Designing a minibinder against a Gordonia AraC domain protein

The target, a helix-turn-helix AraC domain protein from Gordonia (possibly one domain of it): MTAAQPGVPYRERRCAGLPGVAWTASRPAGVTSVLPDGCMDLIWTGHDLIIAGPDVAPNTTHVETVSTMTAVRFDPGQGPTILGVRAAECRDLRIPVAEVWPAGDVRRLTDSLHESTAPGTELLAWCRRRQRESTPAWVGGVVESLREGASVTAVARQVAMSERTLHRRAHEYFGYGPKTLARILRMRAALDRIDRSPQERDEGGLSAIAATCGYADYAHMYREFRDLTGCAPTEFMNR

The starting binder, 68 residues long: MKRVEIRLYGADGEELTIRQPYALVADILAIPDEAERNAALKDYVEENFPEWVSPSLDLDHNEITLLR

Folding the sequences together gives this model.
């Protein structure tokens, strides 16, 4: 829901014991673009159940008719264990669950979703039942440390891995390496600050945001925004 | 379009976040008395997002932020 279409209604709920949020949004007909956020989603479109893999670039879709989507967005790295997939195998993809889950499981959940007036509740219950296996603690530790600005070298040391091992395991849980995750998390922090900045703030405020979010300077922020979103940071000031 | 974020907090890190056009709650947010405003906001949330409200959420513990 961090797409460049402001004004679309959005609701999310963080629930105790779930490593993620349930969300609902209504999509108008037309083009929708979803930006990288470090996360995977399990999405009910009203008729299809799909896994949205982690993105490294904007994911653009065309919506033919207005629809309400209900989903769980897993915190970075938390989706694979619950979904029964490897994040790298889903990267930049939207995968019908029928391609990766047993047919009986798909049928039971989709039948329940079709009949429900509260599909978010059904998805949450399903995810909770799947949480019997825990995501390894190092996954959350990596995300936390990267958000605090730690280098990949420092993060690897903190989780007791070589950088090569961390890179390999990061692909399994995040869909990409820790440097790419850091870039995405940094961009997300900057977007959040842009959303919350005063309307009168000019482009000079973006230099302060760059410094606060761990960019070397505005030029560095600009390049990472172009790479990850296709847009300059200023384009998010006026959406 | 001016947007608003409404956050409602509960036990054990539970949280409901609503992001929507400011116009939908402008009259509520203009209420000067905090207790009346919170009561109106509780009614609005319960009426419009009943499936998203749980007993653990404290509808009086809220945070409202204007967004770009």
């Amino acid at each position: 829901m961090t797409a460049a279409q402001p004004g679309v209604p959005y609701r999310e709920r963080r629930c105790a014991g779930l490593p993620g949020v349930a969300w609902t949004a209504s999509r108008p007909a037309g083009v929708t673009s979803v930006l990288p956020d470090g996360c995977m989603d399990l999405i009910w479109t009203g008729h299809d159940l799909i896994i949205a893999g982690p993105d490294v670039a904007p994911n653009t879709t065309h919506v033919e008719t207005v629809s309400t989507m209900t989903a769980v967005r897993f915190d970075p790295g938390q989706g694979p264990t619950i979904l029964g997939v490897r994040a790298a195998e889903c990267r930049d993809l939207r995968i019908p669950v029928a391609e990766v889950w047993p047919a009986g499981d798909v049928r039971r959940l989709t039948d329940s979703l079709h009949e429900s007036t509260a599909p978010g509740t059904e998805l949450l219950a399903w995810c909770r039942r799947r949480q019997r296996e825990s995501t390894p603690a190092w996954v959350g530790g990596v995300v936390e440390s990267l958000r605090e600005g730690a280098s990949v070298t420092a993060v690897a040391r903190q989780v007791a891995m070589s950088e090569r091992t961390l890179h390999r395991r990061a692909h399994e849980y995040f869909g990409y390496g820790p440097k790419t995750l850091a870039r995405i998390l940094r961009m997300r922090a900057a977007l959040d600050r842009i959303d919350r900045s005063p309307q009168e703030r000019d482009e000079g405020g973006l230099s302060a945001i760059a410094a606060t979010c761990g960019y070397a300077d505005y030029a560095h922020m600009y390049r990472e925004f172009r790479d990850l979103t296709g847009c300059a940071p200023t384009e998010f000031m006026n959406r | 379009m001016k947007r608003v974020e409404i956050r409602l907090y509960g036990a054990d890190g539970e949280e409901l976040t609503i992001r929507q056009p400011y116009a939908l709650v402008a009259d509520i947010l203009a209420i000067p008395d905090e207790a009346e405003r919170n009561a109106a906001l509780k009614d609005y949330v319960e009426e419009n997002f009943p499936e998203w409200v749980s007993p653990s959420l404290d509808l009086d513990h809220n945070e409202i932020t204007l967004l770009r």

The site has two parts. The binder's second strand pairs with the target strand running from Tyr10 to Arg14, while binder Trp52 lies against target Arg11 to Arg13 and Ala22 to Thr24. The binder's first strand and C-terminus meet a patch around target Asp195 and Arg196. All structures and effects on binding here are computed, not measured.

1. Problem: What happens with p.Asp12Glu, in a binder loop, together with p.Glu14Ala, in the second strand? Solution: Computed binding goes down. Binder position 12 only grazes target Ala16 either way. Binder Glu14 forms a salt bridge with target Arg13 and rests against Cys15 and Ala16, whereas alanine merely brushes Arg14. Losing the charge pair is a plausible cause, although the two substitutions are not separated. The starting design remains the running best.

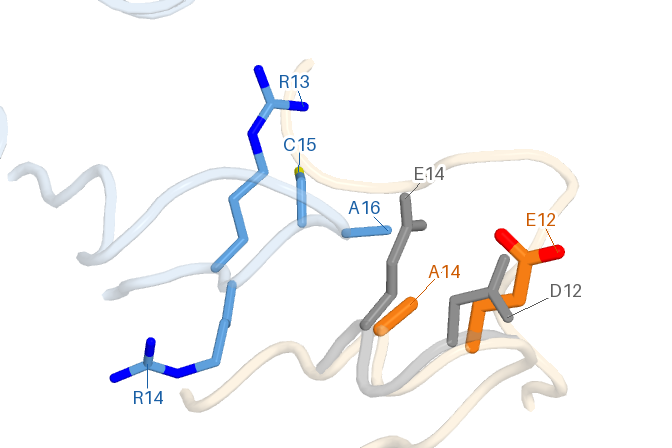
The sites of p.Asp12Glu and p.Glu14Ala with target Arg13, Arg14, Cys15 and Ala16, showing old side chains in gray, new ones in orange and target residues in blue. In every panel, a dashed line is a polar contact in that particular model; the text goes by what most predictions agree on, which may be fewer bonds.

2. Problem: How does p.Arg68Leu, at the binder's C-terminus, fare? Solution: Predicted affinity is lower. Arginine hydrogen-bonds to target Ser197, Pro198 and Met237. Leucine keeps the backbone bond to target Asp195 and packs against Ile194, Asp195 and Arg201, but loses those other bonds. This spot seems to suit a long hydrogen-bond donor, and Arg68 stays.

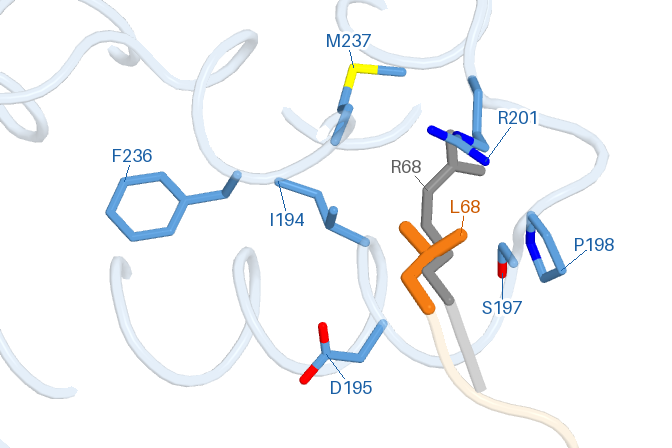
Binder p.Arg68Leu among target Ile194, Asp195, Ser197, Pro198, Arg201 and Met237.

3. Problem: What does p.Leu16Asp do in the second strand? Solution: Computed binding drops sharply. Binder Leu16 only skims target Glu12 and Arg13, yet the mutant cannot be placed reliably on the target. Aspartate is charged and a poor strand former, so it may unsettle the pairing strand. It is discarded.

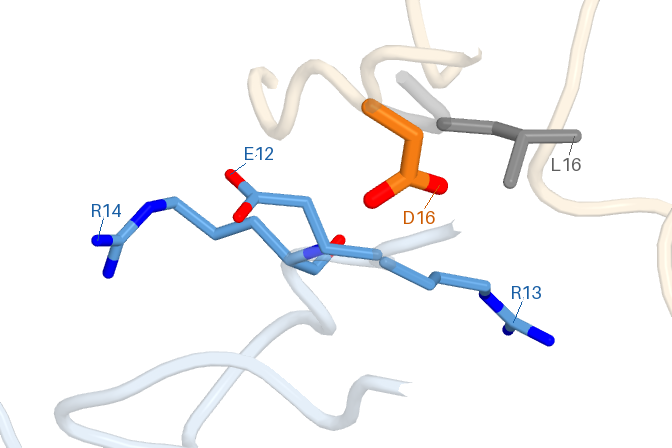
The p.Leu16Asp mutant, laid onto the earlier pose, beside target Glu12, Arg13 and Arg14.

4. Problem: And p.Arg7Lys, in the first strand, with p.Ile18Val, in the second? Solution: Predicted affinity is essentially unchanged. Binder Arg7 lies near the like charge of target Arg196, while lysine makes no lasting contact. Valine, like isoleucine, lightly touches target Tyr10 and Arg11, and it also reaches Pro9. Both substitutions conserve the chemistry, and neither is kept.

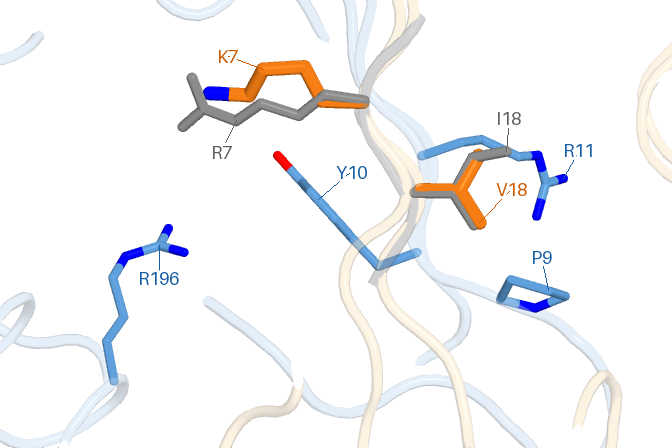
Binder p.Arg7Lys and p.Ile18Val with target Pro9, Tyr10, Arg11 and Arg196.

5. Problem: What follows from p.Leu8Ile in the first strand? Solution: Computed binding goes up. Neither side chain has a steady contact with the target, but elsewhere binder Trp52 and Ser56 gain hydrogen bonds to target Arg13, and binder Leu57 packs against it. Isoleucine may adjust the binder's fold so that this loop sits better. The mutant becomes the running best.

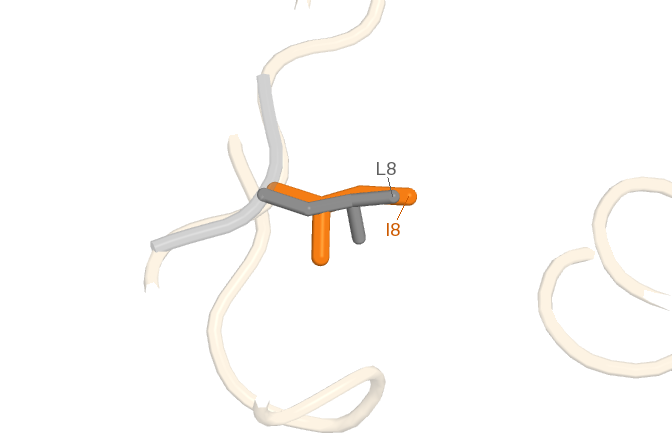
Binder p.Leu8Ile, with no target residue near enough to draw.

6. Problem: With Ile8 in place, what is the effect of p.Glu14Leu? Solution: Predicted affinity falls. The salt bridge to target Arg13 and the contacts with Cys15 and Ala16 give way to a glancing touch on Arg14. Binder Ser54, Ser56 and Leu57 also release target Arg13, suggesting that the glutamate holds this arginine where the loop can reach it. Glu14 stays.

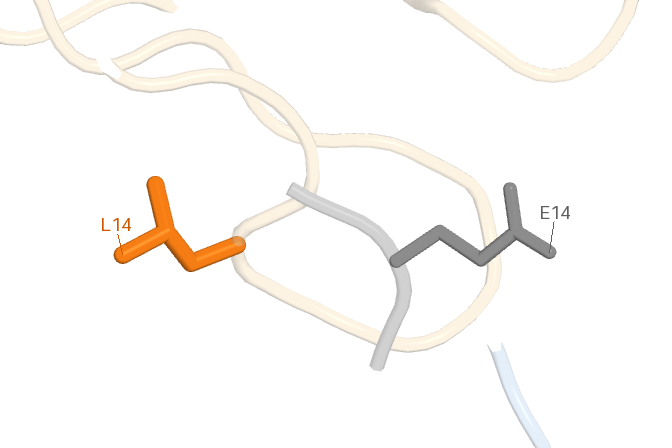
Binder p.Glu14Leu, with the old binder laid onto the new pose and no target residue in range.

7. Problem: How does p.Leu16Gln compare with the running best? Solution: Computed binding goes down steeply. Leucine's light contact with target Glu12 and Arg13 is replaced by no dependable binding arrangement at all. Glutamine is neutral, so charge alone cannot explain both this and the aspartate result; lost hydrophobicity could. Leucine is retained.

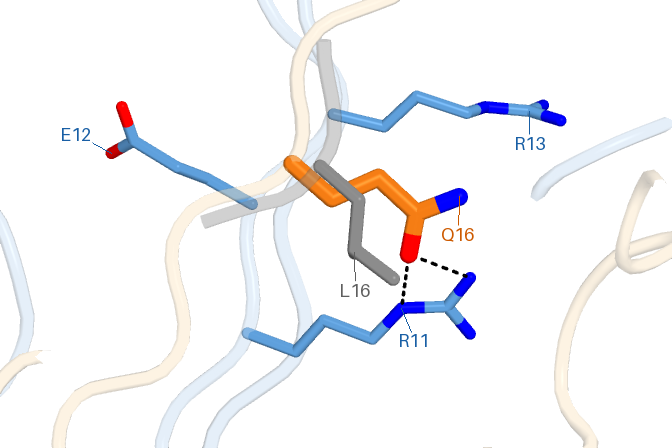
Binder p.Leu16Gln near target Arg11, Glu12 and Arg13.

8. Problem: What about p.Leu16Ile? Solution: Predicted affinity is lower, though less drastically. Isoleucine packs against target Arg13 more fully than leucine, but binder Trp52 and Ser56 lose their hydrogen bonds to that arginine and Leu57 loses its packing. Shape apparently matters along with hydrophobicity, and the substitution is dropped.

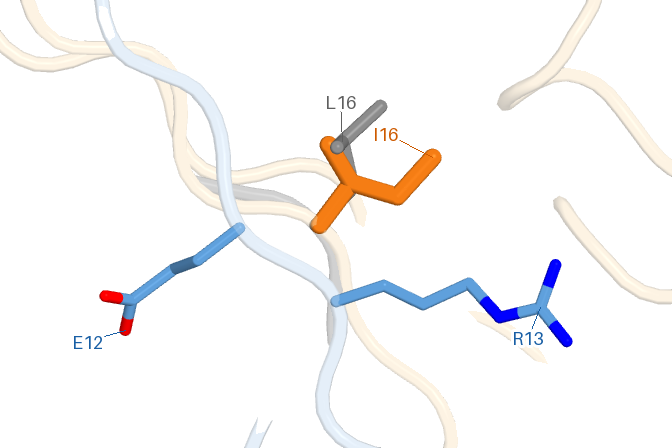
Binder p.Leu16Ile beside target Glu12 and Arg13.

9. Problem: What does p.Leu57Ile do in the binder's loop? Solution: Computed binding declines. Leucine lies against target Arg13, whereas isoleucine has no steady target contact, and the bonds from binder Trp52 and Ser56 to that arginine disappear. A new salt bridge from binder Glu51 to target Arg11 does not compensate. Branching nearer the backbone probably fits this loop poorly, so Leu57 stays.

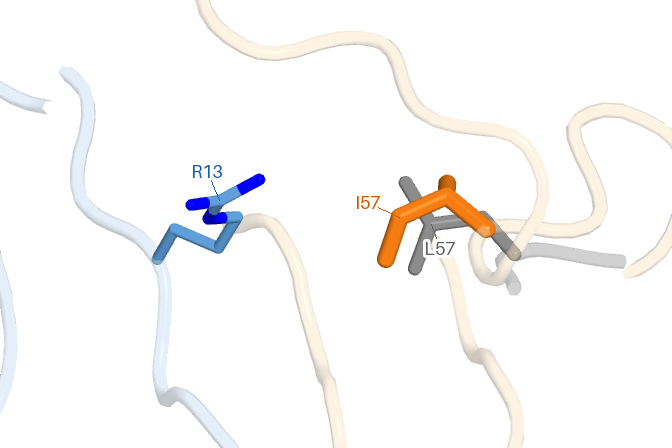
Binder p.Leu57Ile beside target Arg13.

10. Problem: How does p.Gln20Met, in the second strand, turn out? Solution: Predicted affinity is higher. Glutamine has no lasting target contact, while methionine packs against target Pro9, and binder Phe49 now joins it there. A flexible nonpolar side chain plausibly completes a small hydrophobic cluster around the proline ring. This mutant, carrying Ile8 and Met20, is the new running best.

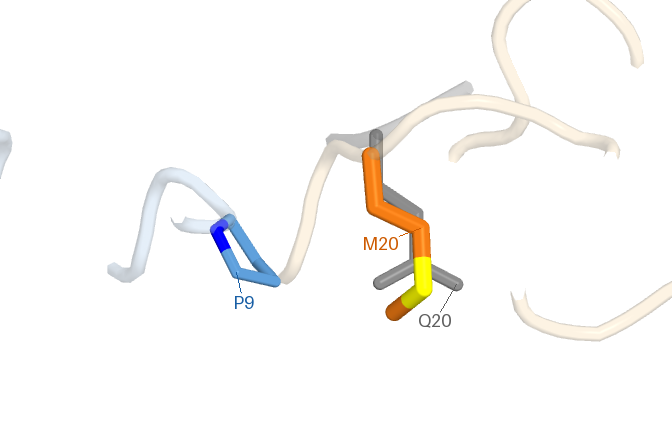
Binder p.Gln20Met beside target Pro9.

11. Problem: What happens next door with p.Arg19Thr? Solution: Computed binding plunges, and the mutant's position on the target is uncertain. Binder Arg19 pairs its backbone with target Tyr10 and packs against that residue. Threonine removes a like charge near target Arg196, but is probably too short to replace the packing. Arg19 is retained.

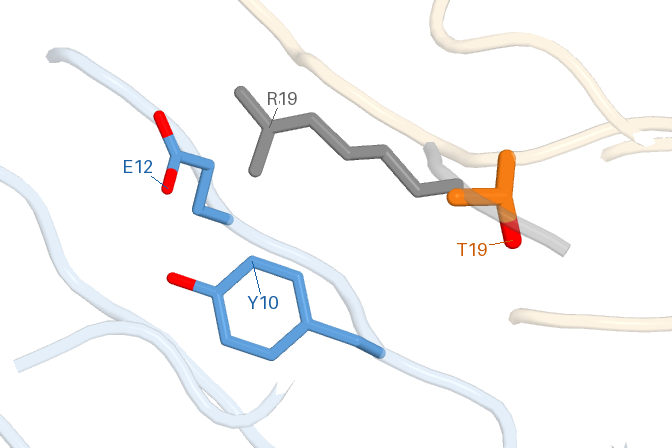
Binder p.Arg19Thr with target Tyr10 and Glu12.

12. Problem: What comes of combining p.Met20Leu with the loop substitution p.Trp52Phe? Solution: Predicted affinity is much lower. Leucine scarcely reaches target Pro9. Phenylalanine touches the same target residues as tryptophan, but the backbone hydrogen bond to Arg13 is gone. Farther away, binder Arg68 loses hold of target Ser197 and Gln199. Either substitution could be responsible, and neither is carried forward.

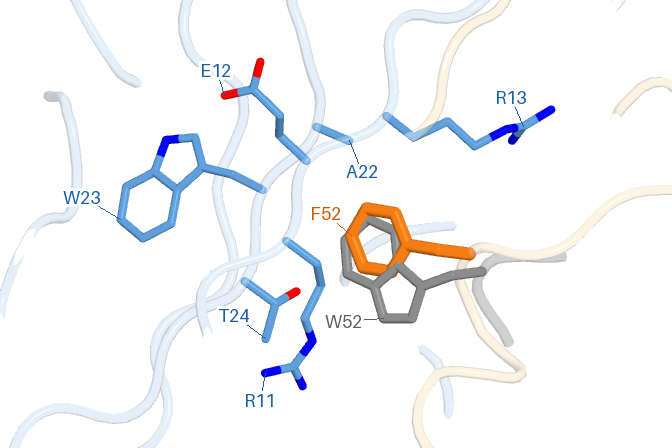
Binder p.Trp52Phe against target Arg11, Glu12, Arg13, Ala22, Trp23 and Thr24.

13. Problem: What does the charge reversal p.Glu15Lys do in the second strand? Solution: Computed binding goes down by a wide margin. Binder Glu15 pairs its backbone with target Arg14. Lysine instead pairs with target Glu12 and forms a salt bridge to it. The binder shifts, and its Arg19 no longer packs against target Tyr10. The new charge pair seems to pull the strands out of register, and Glu15 stays.

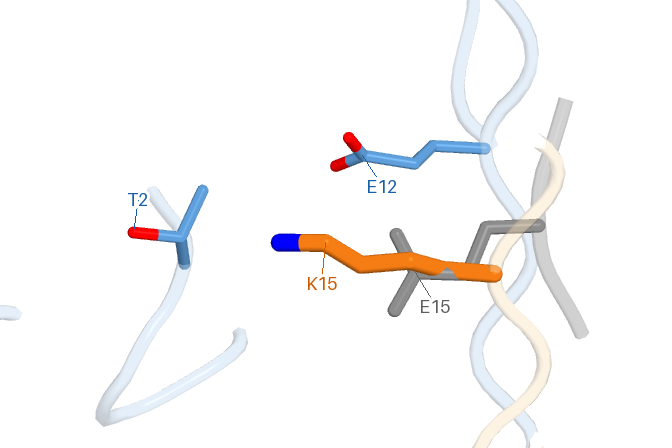
Binder p.Glu15Lys with target Thr2 and Glu12, the old binder laid onto the new pose.

14. Problem: How does p.Leu16Gln behave with Met20 present? Solution: Predicted affinity is again far lower. In the running best, Leu16 packs against target Arg13; glutamine only brushes it and Glu12. Binder Glu14 loses its salt bridge to target Arg13, although binder Arg19 gains one to target Glu12. Leucine, which appears to support its neighbours' contacts, is kept.

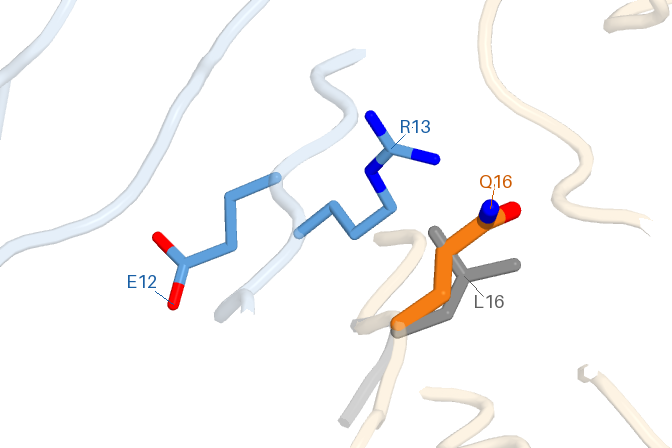
Binder p.Leu16Gln beside target Glu12 and Arg13.

15. Problem: What is the result of p.Glu14Pro? Solution: Computed binding falls heavily. Like alanine and leucine, proline cannot form the salt bridge to target Arg13 and only grazes Arg14. Binder Trp52, Ser54 and Ser56 all lose their hydrogen bonds to target Arg13. Proline may additionally distort the strand, and it is rejected.

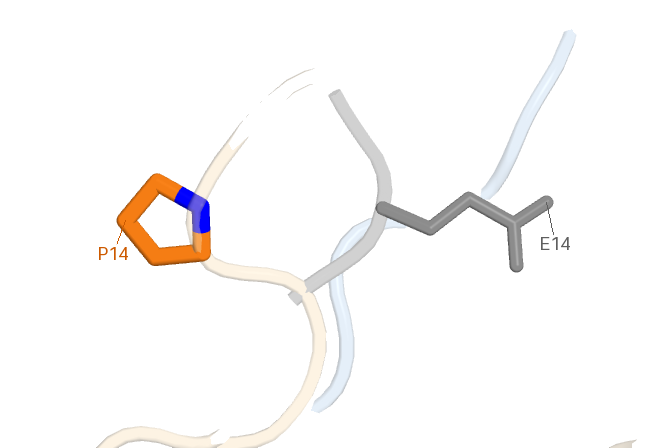
Binder p.Glu14Pro, with the old binder laid onto the new pose and no target residue close enough to show.

16. Problem: What about p.Tyr9Pro, in the first strand, with p.Asn62Pro, in a loop? Solution: Computed binding goes up, and both are kept. Neither position steadily touches the target before or after, so the contacts do not explain the gain. Proline might stiffen the binder in a useful shape, but neither substitution can be credited alone.

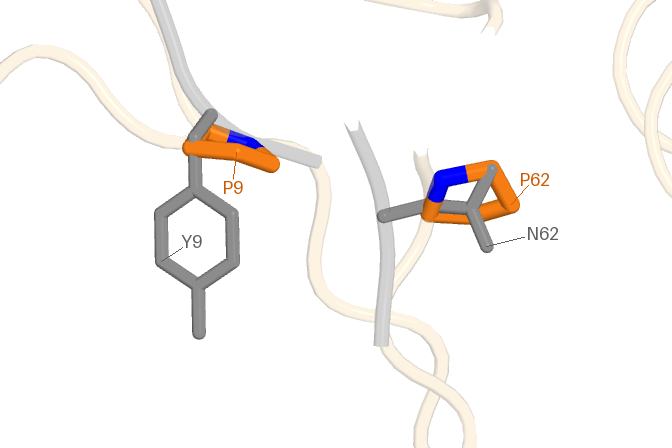
Binder p.Tyr9Pro and p.Asn62Pro, with no target residue within drawing distance.

The best design overall carries p.Leu8Ile, p.Tyr9Pro, p.Gln20Met and p.Asn62Pro. Its predicted affinity is far higher than that of the starting binder, and its interface is modelled with confidence.

Final sequence: MKRVEIRIPGADGEELTIRMPYALVADILAIPDEAERNAALKDYVEENFPEWVSPSLDLDHPEITLLR

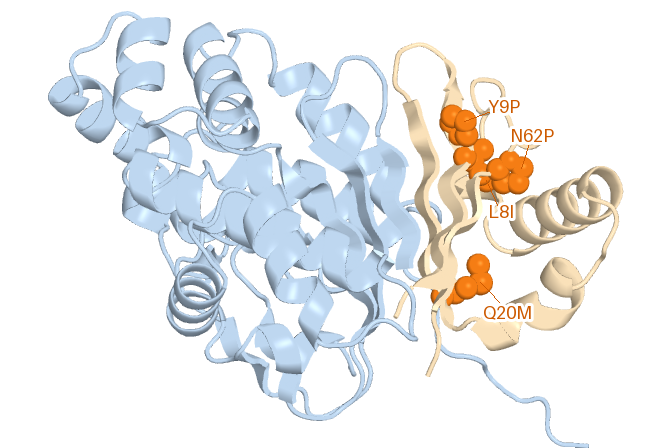
The whole final complex, with the target pale blue, the binder pale orange and side chains that differ from the start as orange spheres.

What does this target want? The predictions favor a binder strand paired in register with target Tyr10, Glu12 and Arg14, through binder Arg19, Thr17 and Glu15. They favor surrounding target Arg13 with an acid at binder position 14, leucines at 16 and 57, and hydrogen bonds from Trp52, Ser54 and Ser56. Target Pro9 suits nonpolar packing from binder Met20 and Phe49. At the other patch, binder Arg68 supplies several hydrogen bonds, while Arg3 and Glu5, never varied, form salt bridges with target Asp195 and Arg196. Away from the interface, Ile8 and the Pro9 and Pro62 pair are favored in the binder.

The predictions argue against nonpolar residues at binder position 14, lysine at 15, polar residues at 16, isoleucine at 16 or 57, threonine at 19, leucine at 68, and Leu20 combined with Phe52.